# Side-chain replacements in an antibody Fv directed at a homeodomain-like protein

The target is a homeodomain-like domain-containing protein from Streptomycetaceae, possibly a single domain of it. Its modelled binding site combines helical surface with neighbouring loops.

Target sequence: MMLPGATWHRGIDLIAVERAKSGRGDPPVLTEEEQRYACREMTDEGLSASFIADRLGVAQRTVTRWRDADARPESGDAG

Starting Fv: VH: EVKLVESGGGLVQPGGSLRLSCATSGFTFSDYKMAWVRQPPGKALEWLAFIRPKELRETTDYSASVKGRFTISRDNSQSILYLQMNTLRAEDSATYYCARIPTKEDDEEYWGQGTLVTVSA VL: QVLMTQTPLSLPVSLGDQASISCRSSQSLLISDGTNVLEWYLQKPGQSPKLLIYKASDRESGVPDRFSGSGSGTDFTLKISRVEAEDLGVYYCFQAKHLPPTFGGGTKLEIK

In silico complex, binder last:
Amino acid sequence: MMLPGATWHRGIDLIAVERAKSGRGDPPVLTEEEQRYACREMTDEGLSASFIADRLGVAQRTVTRWRDADARPESGDAG
Amino acid sequence: EVKLVESGGGLVQPGGSLRLSCATSGFTFSDYKMAWVRQPPGKALEWLAFIRPKELRETTDYSASVKGRFTISRDNSQSILYLQMNTLRAEDSATYYCARIPTKEDDEEYWGQGTLVTVSA
Amino acid sequence: QVLMTQTPLSLPVSLGDQASISCRSSQSLLISDGTNVLEWYLQKPGQSPKLLIYKASDRESGVPDRFSGSGSGTDFTLKISRVEAEDLGVYYCFQAKHLPPTFGGGTKLEIK
């Protein structure tokens, strides 16, 4: 069995992600990779695209695009 | 070679203030998340604070034990990390370490040698 | 706050013994990619801590393969298959999934 992405949390500030997801306190600044990671977790928790977009400060179409790409991994990878 | 060197520790009275410095070299300081961690003599390690890199607006997080009393900050032009400690208490007596936090899978974690702070009447 | 409970507090060994150190977290450290946000550090006397294991089971560069980490969720173990003198010191588990990041209380590996 292959586990997904071992690099996610070493390249991801999980403390900042947790603050962003919770909405408590001042919103942290996230990298795009961190926003995408947070979006994946919030999607797994059953949150709507509109809620995620609002919470992360990104366009809803960006959330939809990330969720589509995560549902079809390797679709754009020629490797 | 990556180097982190803490300084500014010493003896201070309760209620006093102290500023610790962490001089860094051998890496692009402004690209890295940095942390302060302390260890009272003979006791466990305690995380205190993070500060994020310049590109992430240098945002910070603190442990509850120091929030409101300590301030983490950075000078990217001089590659120095700071910890301003106010309203010091006896329980703040510890060796204080700075650390460079890995930001990519291939990054290594580095710690300084520590600087001793003693809060005593 | 996530509580990290290490057992035992002290682990006396003879050189060449196997050693096993336990860490239990009060909240799950498992994340959506199937990995755990759990690290193991060794602090030798008079030195700063050094990272041994990250993601519960991955060895940091330069760490001998006699060190192995295992576990998932809330229960984790560090094993040393054949203790050498350089392995003596205090071992800490650490999590940075939840604010605040927290260390375990430490396990002192020492000679009988």
């Amino acid at each position: 069995m292959m586990l997904p992405g071992a690099t996610w949390h070493r390249g991801i500030d999980l403390i900042a992600v947790e603050r962003a997801k919770s909405g408590r306190g001042d919103p942290p600044v996230l990298t795009e990779e961190e926003q995408r990671y947070a979006c994946r977790e919030m999607t797994d928790e059953g949150l709507s695209a509109s809620f995620i977009a609002d919470r992360l400060g990104v366009a809803q179409r960006t959330v939809t695009r990330w969720r589509d790409a995560d549902a079809r991994p390797e679709s754009g990878d020629a490797g | 070679e990556v180097k982190l060197v803490e300084s500014g520790g010493g003896l201070v009275q309760p209620g006093g203030s102290l500023r610790l410095s962490c001089a860094t070299s051998g890496f692009t300081f402004s690209d890295y998340k940095m942390a302060w961690v302390r260890q009272p003599p003979g006791k466990a390690l305690e995380w205190l604070a993070f500060i994020r890199p310049k590109e992430l607006r240098e945002t910070t997080d603190y442990s509850a034990s120091v929030k409101g009393r300590f301030t983490i900050s950075r000078d990217n032009s001089q590659s120095i990390l700071y910890l301003q400690m106010n309203t010091l208490r006896a329980e703040d007596s510890a060796t204080y370490y700075c650390a460079r936090i890995p930001t990519k899978e291939d990054d290594e974690e580095y710690w300084g040698q520590g600087t001793l702070v003693t809060v005593s009447a | 706050q996530v509580l990290m409970t290490q057992t035992p507090l002290s682990l006396p060994v003879s050189l060449g013994d196997q050693a096993s150190i336990s860490c239990r977290s009060s909240q799950s450290l498992l994340i959506s990619d199937g990995t755990n946000v759990l690290e193991w550090y060794l602090q030798k006397p008079g030195q700063s801590p050094k990272l041994l294991i990250y993601k519960a089971s991955d060895r940091e560069s330069g760490v001998p393969d006699r060190f192995s980490g295992s576990g998932s969720g809330t229960d984790f173990t560090l094993k040393i298959s054949r203790v050498e003198a350089e392995d003596l010191g205090v071992y800490y588990c650490f999590q940075a999934k939840h604010l605040p990041p927290t260390f375990g209380g430490g396990t002192k590996l020492e000679i009988k």

All structures and binding effects described here are computational predictions, with no experimental measurements behind them. Residues are numbered sequentially along each chain.

In the starting model, heavy-chain Lys33 and Arg52 form salt bridges with target Asp13. Heavy-chain Asp61 pairs with target Arg19, and light-chain Glu60 with target Arg10. The light-chain loops cover target Leu14 and Ile15, two hydrophobic helical residues, while CDR-H2 rests on the target loop around Val29.

## Heavy-chain L56F + light-chain H98Y

This mutant is predicted to bind more weakly than the starting design. In the parent, heavy-chain Leu56 lies against target Val29 and Thr31, and light-chain His98 grazes target Ile15. Larger aromatic rings may fit poorly, but the mutant cannot be placed reliably, so its contacts are unknown. Neither replacement is kept.

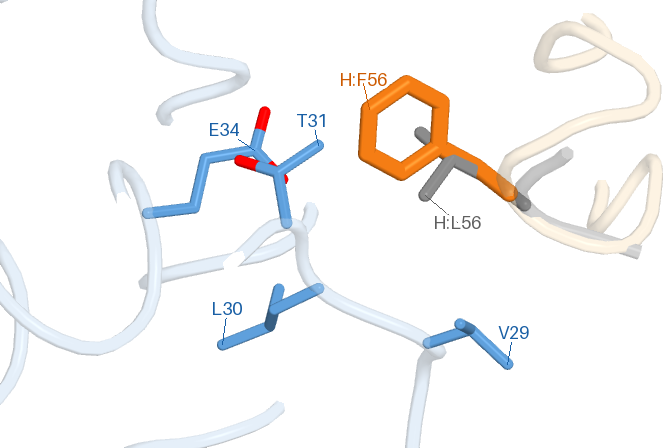
Heavy-chain L56F overlaid on the parent's pose, with the old side chain gray, the new one orange, and target Val29, Leu30, Thr31 and Glu34 blue. These views use one predicted model apiece and draw its polar contacts as dashes; some don't hold up in repeat predictions, and the text doesn't count them.

## Heavy-chain L56V + light-chain D33E

The predicted effect is strongly positive. The shorter heavy-chain Val56 keeps target Val29 and exchanges Thr31 for Leu30. In CDR-L1, Asp33 rests on target Pro4, whereas the longer Glu33 forms a salt bridge with target Arg40.

The Fv shifts, bringing heavy-chain Glu55 against target Thr31 and breaking a backbone hydrogen bond between heavy-chain Asp107 and target Arg10. Either the new charge pair or a closer loop fit could explain the gain. This mutant becomes the parent.

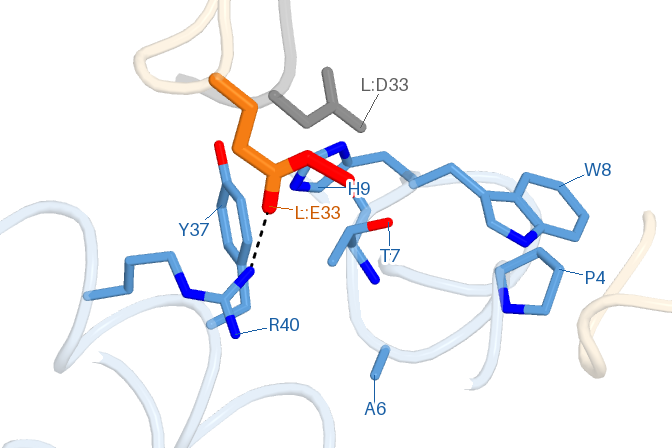
Light-chain D33E with target residues including Pro4, Trp8 and Arg40.

## Heavy-chain R52S + light-chain L99Y

These replacements are predicted to be very harmful, and both are discarded. Serine cannot reproduce the salt bridge from heavy-chain Arg52 to target Asp13, while tyrosine brings bulk and a hydroxyl where light-chain Leu99 meets target Ile15. No dependable arrangement emerges to distinguish these possible costs.

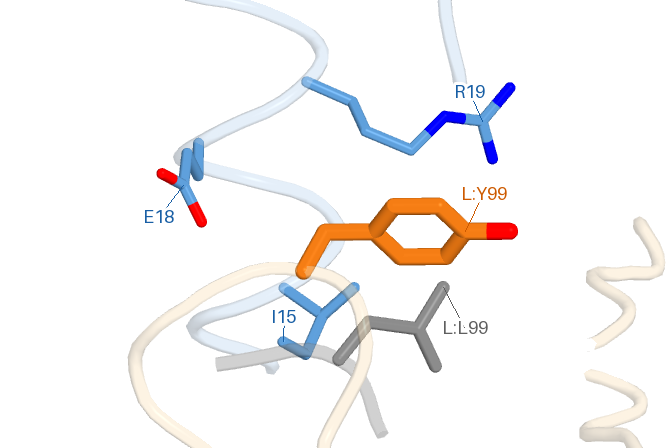
Light-chain L99Y beside target Ile15, Glu18 and Arg19.

## Heavy-chain E55Y + light-chain Y54G

Predicted binding is essentially unchanged, so the parent stays. Heavy-chain Tyr55 contacts target Thr31 as glutamate does, but glycine removes the packing of light-chain framework Tyr54 against target Arg10. As the Fv moves, heavy-chain Val56 leaves target Leu30, while light-chain His98 and the Leu99 backbone gain hydrogen bonds to target Glu18. The gains and losses may cancel.

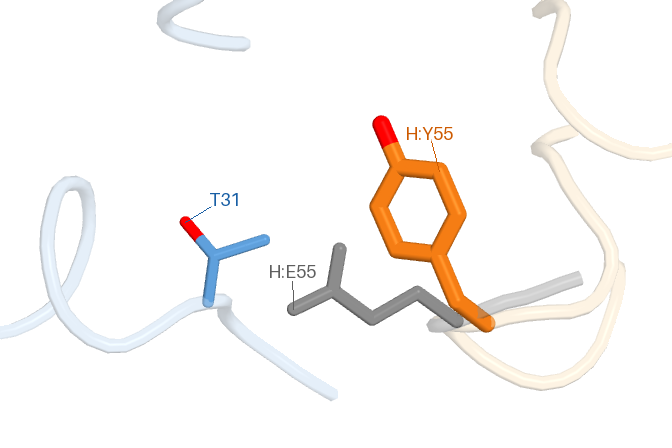
Heavy-chain E55Y beside target Thr31.

## Heavy-chain V56K + light-chain A96G

Here the predicted effect is negative. Heavy-chain Lys56 retains target Val29, loses Leu30 and forms a salt bridge with target Glu34. Light-chain Gly96, like alanine, makes only glancing contacts. The shifted Fv regains the backbone hydrogen bond from heavy-chain Asp107 to target Arg10 but separates heavy-chain Glu55 from target Thr31. These contacts do not clearly explain the decline, although glycine might loosen CDR-L3. The parent is retained.

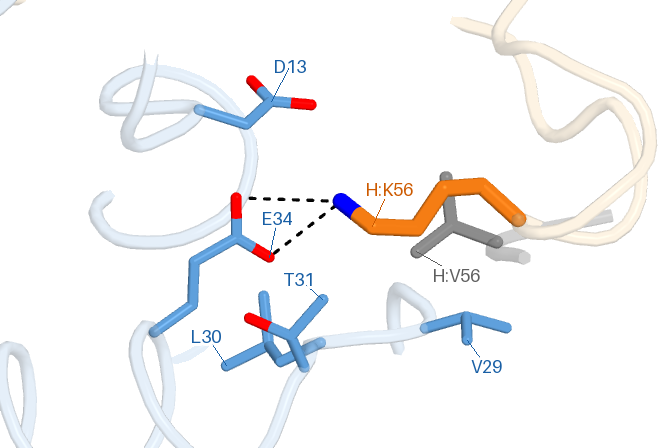
Heavy-chain V56K with target Asp13, Val29, Leu30, Thr31 and Glu34.

## Light-chain K97F + P101W

The mutant is predicted to bind much more weakly and is set aside. In the parent's CDR-L3, Lys97 brushes target Leu14 and Ile15, and Pro101 sits against that same isoleucine. The mutant's position is uncertain. Large rings may crowd the helix, or losing proline may alter the loop's shape.

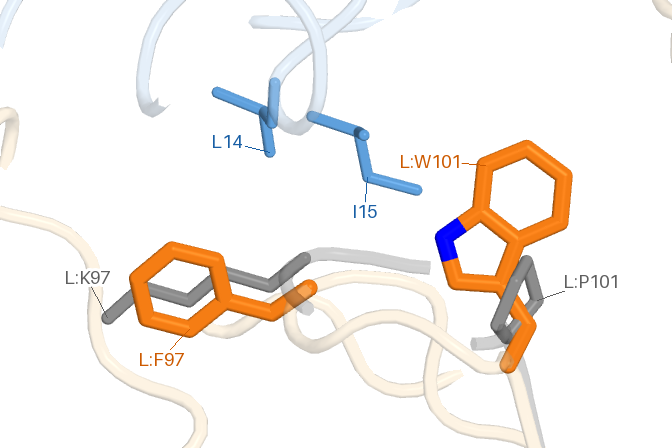
Light-chain K97F + P101W overlaid on the parent's pose, with target Leu14 and Ile15.

## Heavy-chain P102E + E105F

This CDR-H3 pair is predicted to be very harmful. Pro102 lies against target Arg10 and Glu105 against target Trp8, whereas the new Glu102 only skims target Gly11 and Phe105 scarcely reaches target Arg10. The introduced carboxylate finds no salt bridge, so uncompensated loss of packing is a plausible cause. Neither replacement is carried forward.

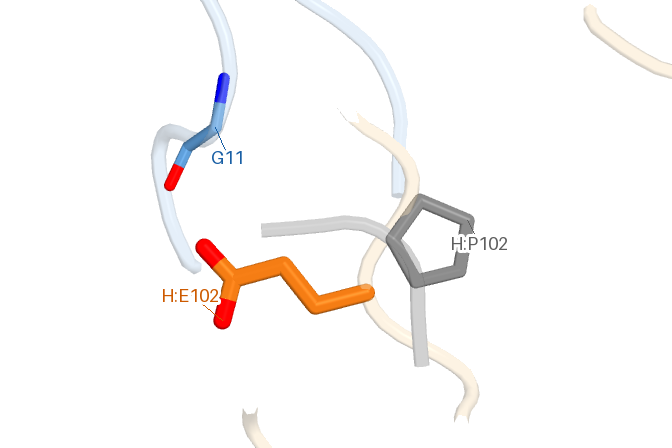
Heavy-chain P102E near target Gly11, with the parent overlaid on the mutant's pose.

## Heavy-chain V56T + light-chain V37K

A strongly negative effect is predicted, leaving the parent in place. Both valines make hydrophobic contacts, heavy-chain Val56 with target Val29 and Leu30, and light-chain Val37 with target Leu14. Burying a hydroxyl or a charge against such surfaces is usually costly, though there is no reliable model of this complex to support that explanation.

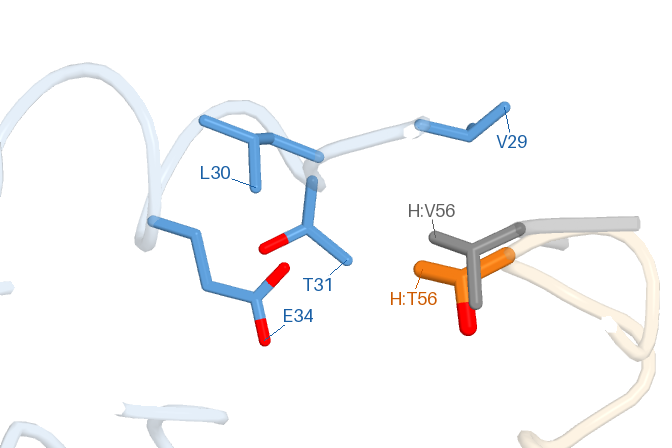
Heavy-chain V56T with target Val29, Leu30, Thr31 and Glu34.

## Heavy-chain K33E + light-chain K55R

This mutant is predicted to bind far more weakly and is dropped. Heavy-chain Lys33 pairs with target Asp13, so glutamate would turn attraction into repulsion. Light-chain Lys55 has only marginal contact with target His9, and arginine preserves its charge. The reversal is the likelier cause, but it is not tested alone and the new contacts are unresolved.

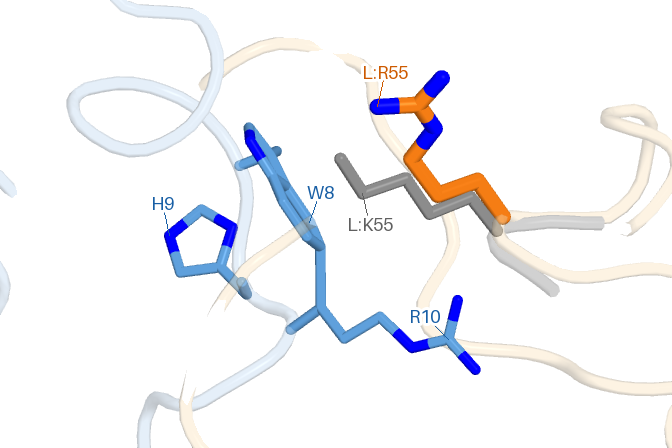
Light-chain K55R overlaid on the parent's pose, with target Trp8, His9 and Arg10.

## Heavy-chain E55H + light-chain I31L

Together these replacements are predicted to be helpful. Light-chain Ile31 contacts target His9, while Leu31 settles against target Leu14, suggesting that different branching suits the hydrophobic helix face. Heavy-chain His55 keeps little of glutamate's contact with target Thr31.

The Fv also repositions. Heavy-chain Lys33 packs against target Asp13, heavy-chain Asp107 recovers its backbone hydrogen bond to target Arg10, and light-chain His98 hydrogen-bonds to target Glu18. Heavy-chain Val56 loses target Leu30, and light-chain Glu33 loses its salt bridge to target Arg40, which therefore appears dispensable. This mutant is the new parent.

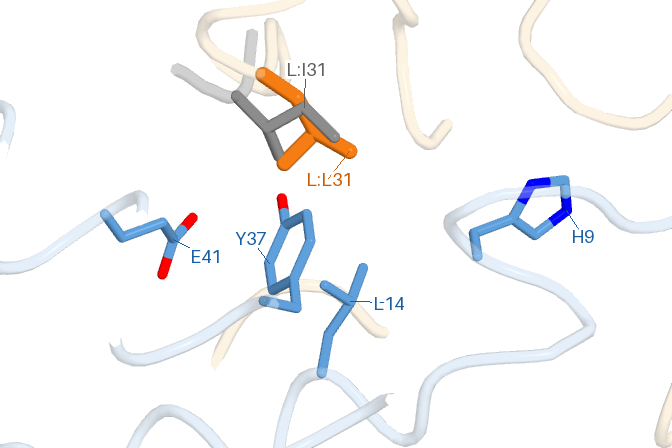
Light-chain I31L with target His9, Leu14, Tyr37 and Glu41.

## Heavy-chain P102V + light-chain L99F

The mutant is predicted to bind more tightly, and both replacements are carried forward. Heavy-chain Val102 preserves proline's packing against target Arg10. Light-chain Phe99 stays on target Ile15, although leucine's backbone hydrogen bond to target Glu18 disappears.

Elsewhere, heavy-chain Phe50 reaches target Ile15, light-chain Leu31 adds target Trp8, and light-chain Ser32 hydrogen-bonds to target Asp44. Broader hydrophobic coverage may outweigh the loss of the heavy-chain Lys33 packing and Asp107 hydrogen bond gained in the preceding step.

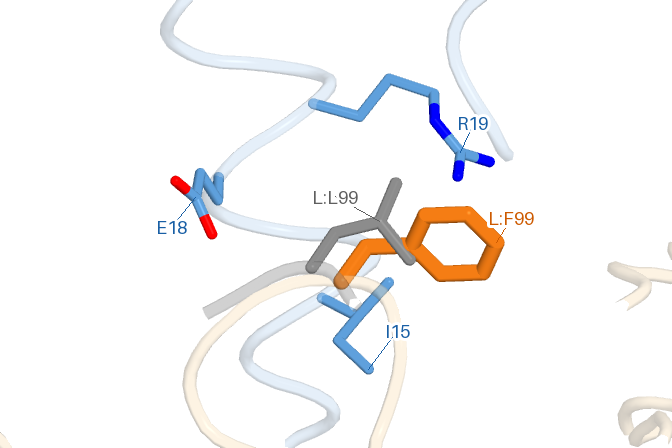
Light-chain L99F beside target Ile15, Glu18 and Arg19.

## Light-chain K97L + P101L

The predicted effect is strongly negative, and the parent is unchanged. Light-chain Lys97 now packs against target Leu14, and Pro101 against target Ile15. With leucines, as with aromatic rings, no trustworthy placement is found. Hydrophobicity alone seems insufficient here, but the two positions always change together, so their roles cannot be separated.

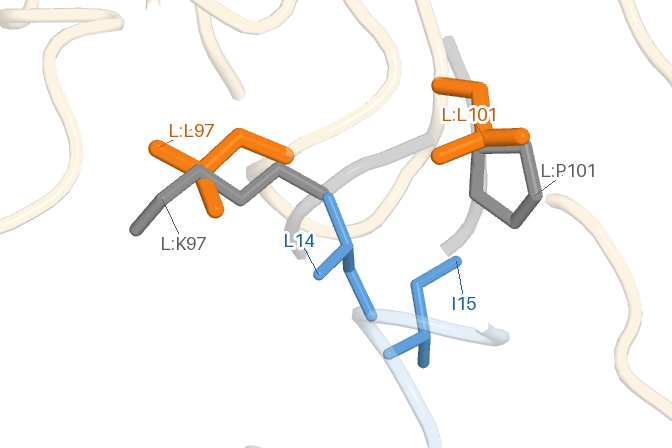
Light-chain K97L + P101L with target Leu14 and Ile15.

## Light-chain L31R + V37L

This CDR-L1 pair is predicted to be very harmful and is not adopted. In the parent, Leu31 and Val37 both lie against target Trp8 and Leu14. Arginine would bring charge into that cluster, and leucine could overfill valine's space. Both ideas remain inferences because the mutant's binding geometry is undetermined.

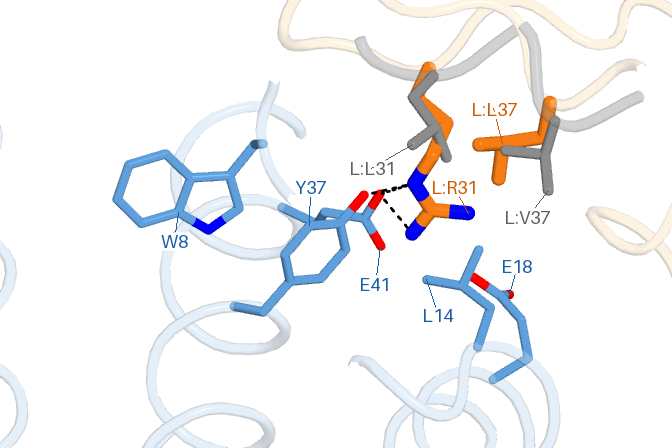
Light-chain L31R + V37L with target Trp8, Leu14, Glu18, Tyr37 and Glu41.

## Heavy-chain R52S + E105N

Much weaker binding is predicted, so the parent remains. Heavy-chain Arg52 pairs with target Asp13 and Glu105 rests on target His9, but their replacements cannot be located with confidence. Both mutants containing R52S fare badly, suggesting that the salt bridge outweighs any repulsion from nearby target Arg19, although neither isolates the replacement.

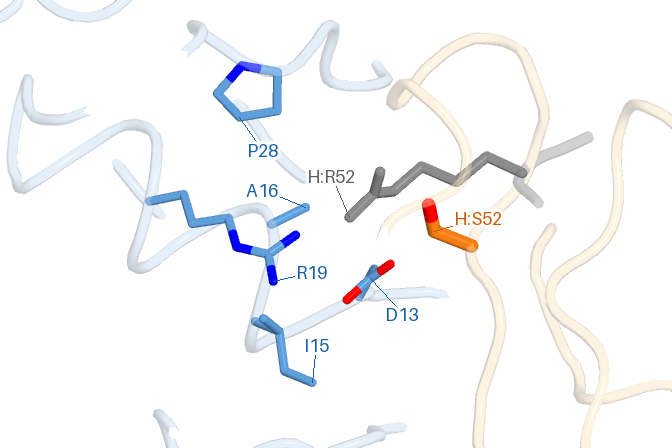
Heavy-chain R52S with target Asp13, Ile15, Ala16, Arg19 and Pro28.

## Heavy-chain V56K + light-chain E33D

These replacements are predicted to be harmless but offer no clear gain, and are not kept. Heavy-chain Lys56 retains valine's contact with target Val29, adding Leu30 and a salt bridge to Glu34. Light-chain Asp33 preserves glutamate's hydrogen bond to the target Trp8 backbone and also meets target Thr7. The cost of desolvating lysine may offset the added contacts.

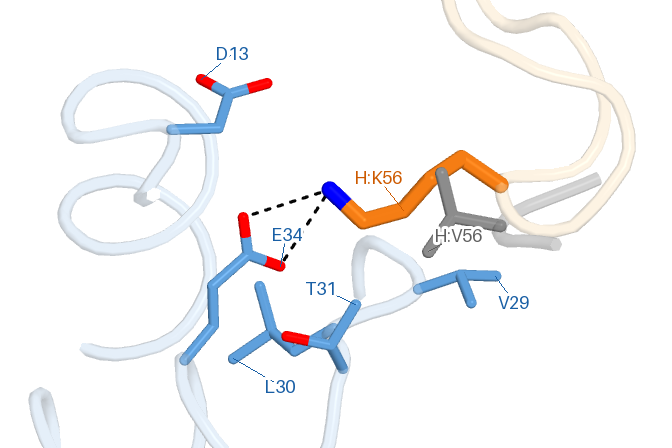
Heavy-chain V56K beside target Asp13, Val29, Leu30, Thr31 and Glu34.

## The resulting design and the target's preferences

The best design carries heavy-chain E55H + L56V + P102V and light-chain I31L + D33E + L99F. It is predicted to bind much more tightly than the starting Fv, with a confidently modelled interface.

Final Fv: VH: EVKLVESGGGLVQPGGSLRLSCATSGFTFSDYKMAWVRQPPGKALEWLAFIRPKHVRETTDYSASVKGRFTISRDNSQSILYLQMNTLRAEDSATYYCARIVTKEDDEEYWGQGTLVTVSA VL: QVLMTQTPLSLPVSLGDQASISCRSSQSLLLSEGTNVLEWYLQKPGQSPKLLIYKASDRESGVPDRFSGSGSGTDFTLKISRVEAEDLGVYYCFQAKHFPPTFGGGTKLEIK

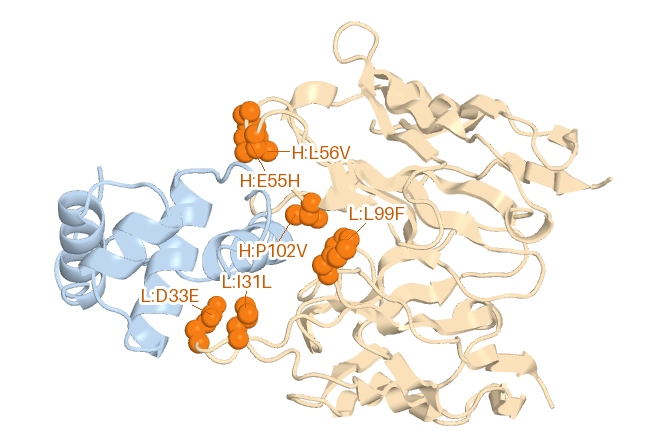
The final complex, with the target pale blue, the Fv pale orange and side chains that differ from the start as orange spheres.

The predictions favor closely fitted nonpolar packing over target Trp8, Leu14 and Ile15. Light-chain Leu31, Val37, Phe99 and Pro101 supply it, together with light-chain Lys97 and heavy-chain Phe50. Around this patch they favor complementary charges: positive heavy-chain Lys33 and Arg52 for target Asp13, and negative heavy-chain Asp61 and light-chain Glu60 for target Arg19 and Arg10, respectively.

Compact valines suit heavy-chain positions 56 and 102, against target Val29 and Arg10, although lysine can be tolerated at 56. Either acidic residue at light-chain position 33 can hydrogen-bond to the target Trp8 backbone.

Because replacements come in pairs, these individual preferences remain inferences. The predictions argue against removing the positive partners of target Asp13, placing charge at light-chain 31 or 37 or heavy-chain 102, and replacing light-chain Lys97 and Pro101 together with bulky hydrophobic residues. An extra peripheral salt bridge does not reliably improve predicted binding.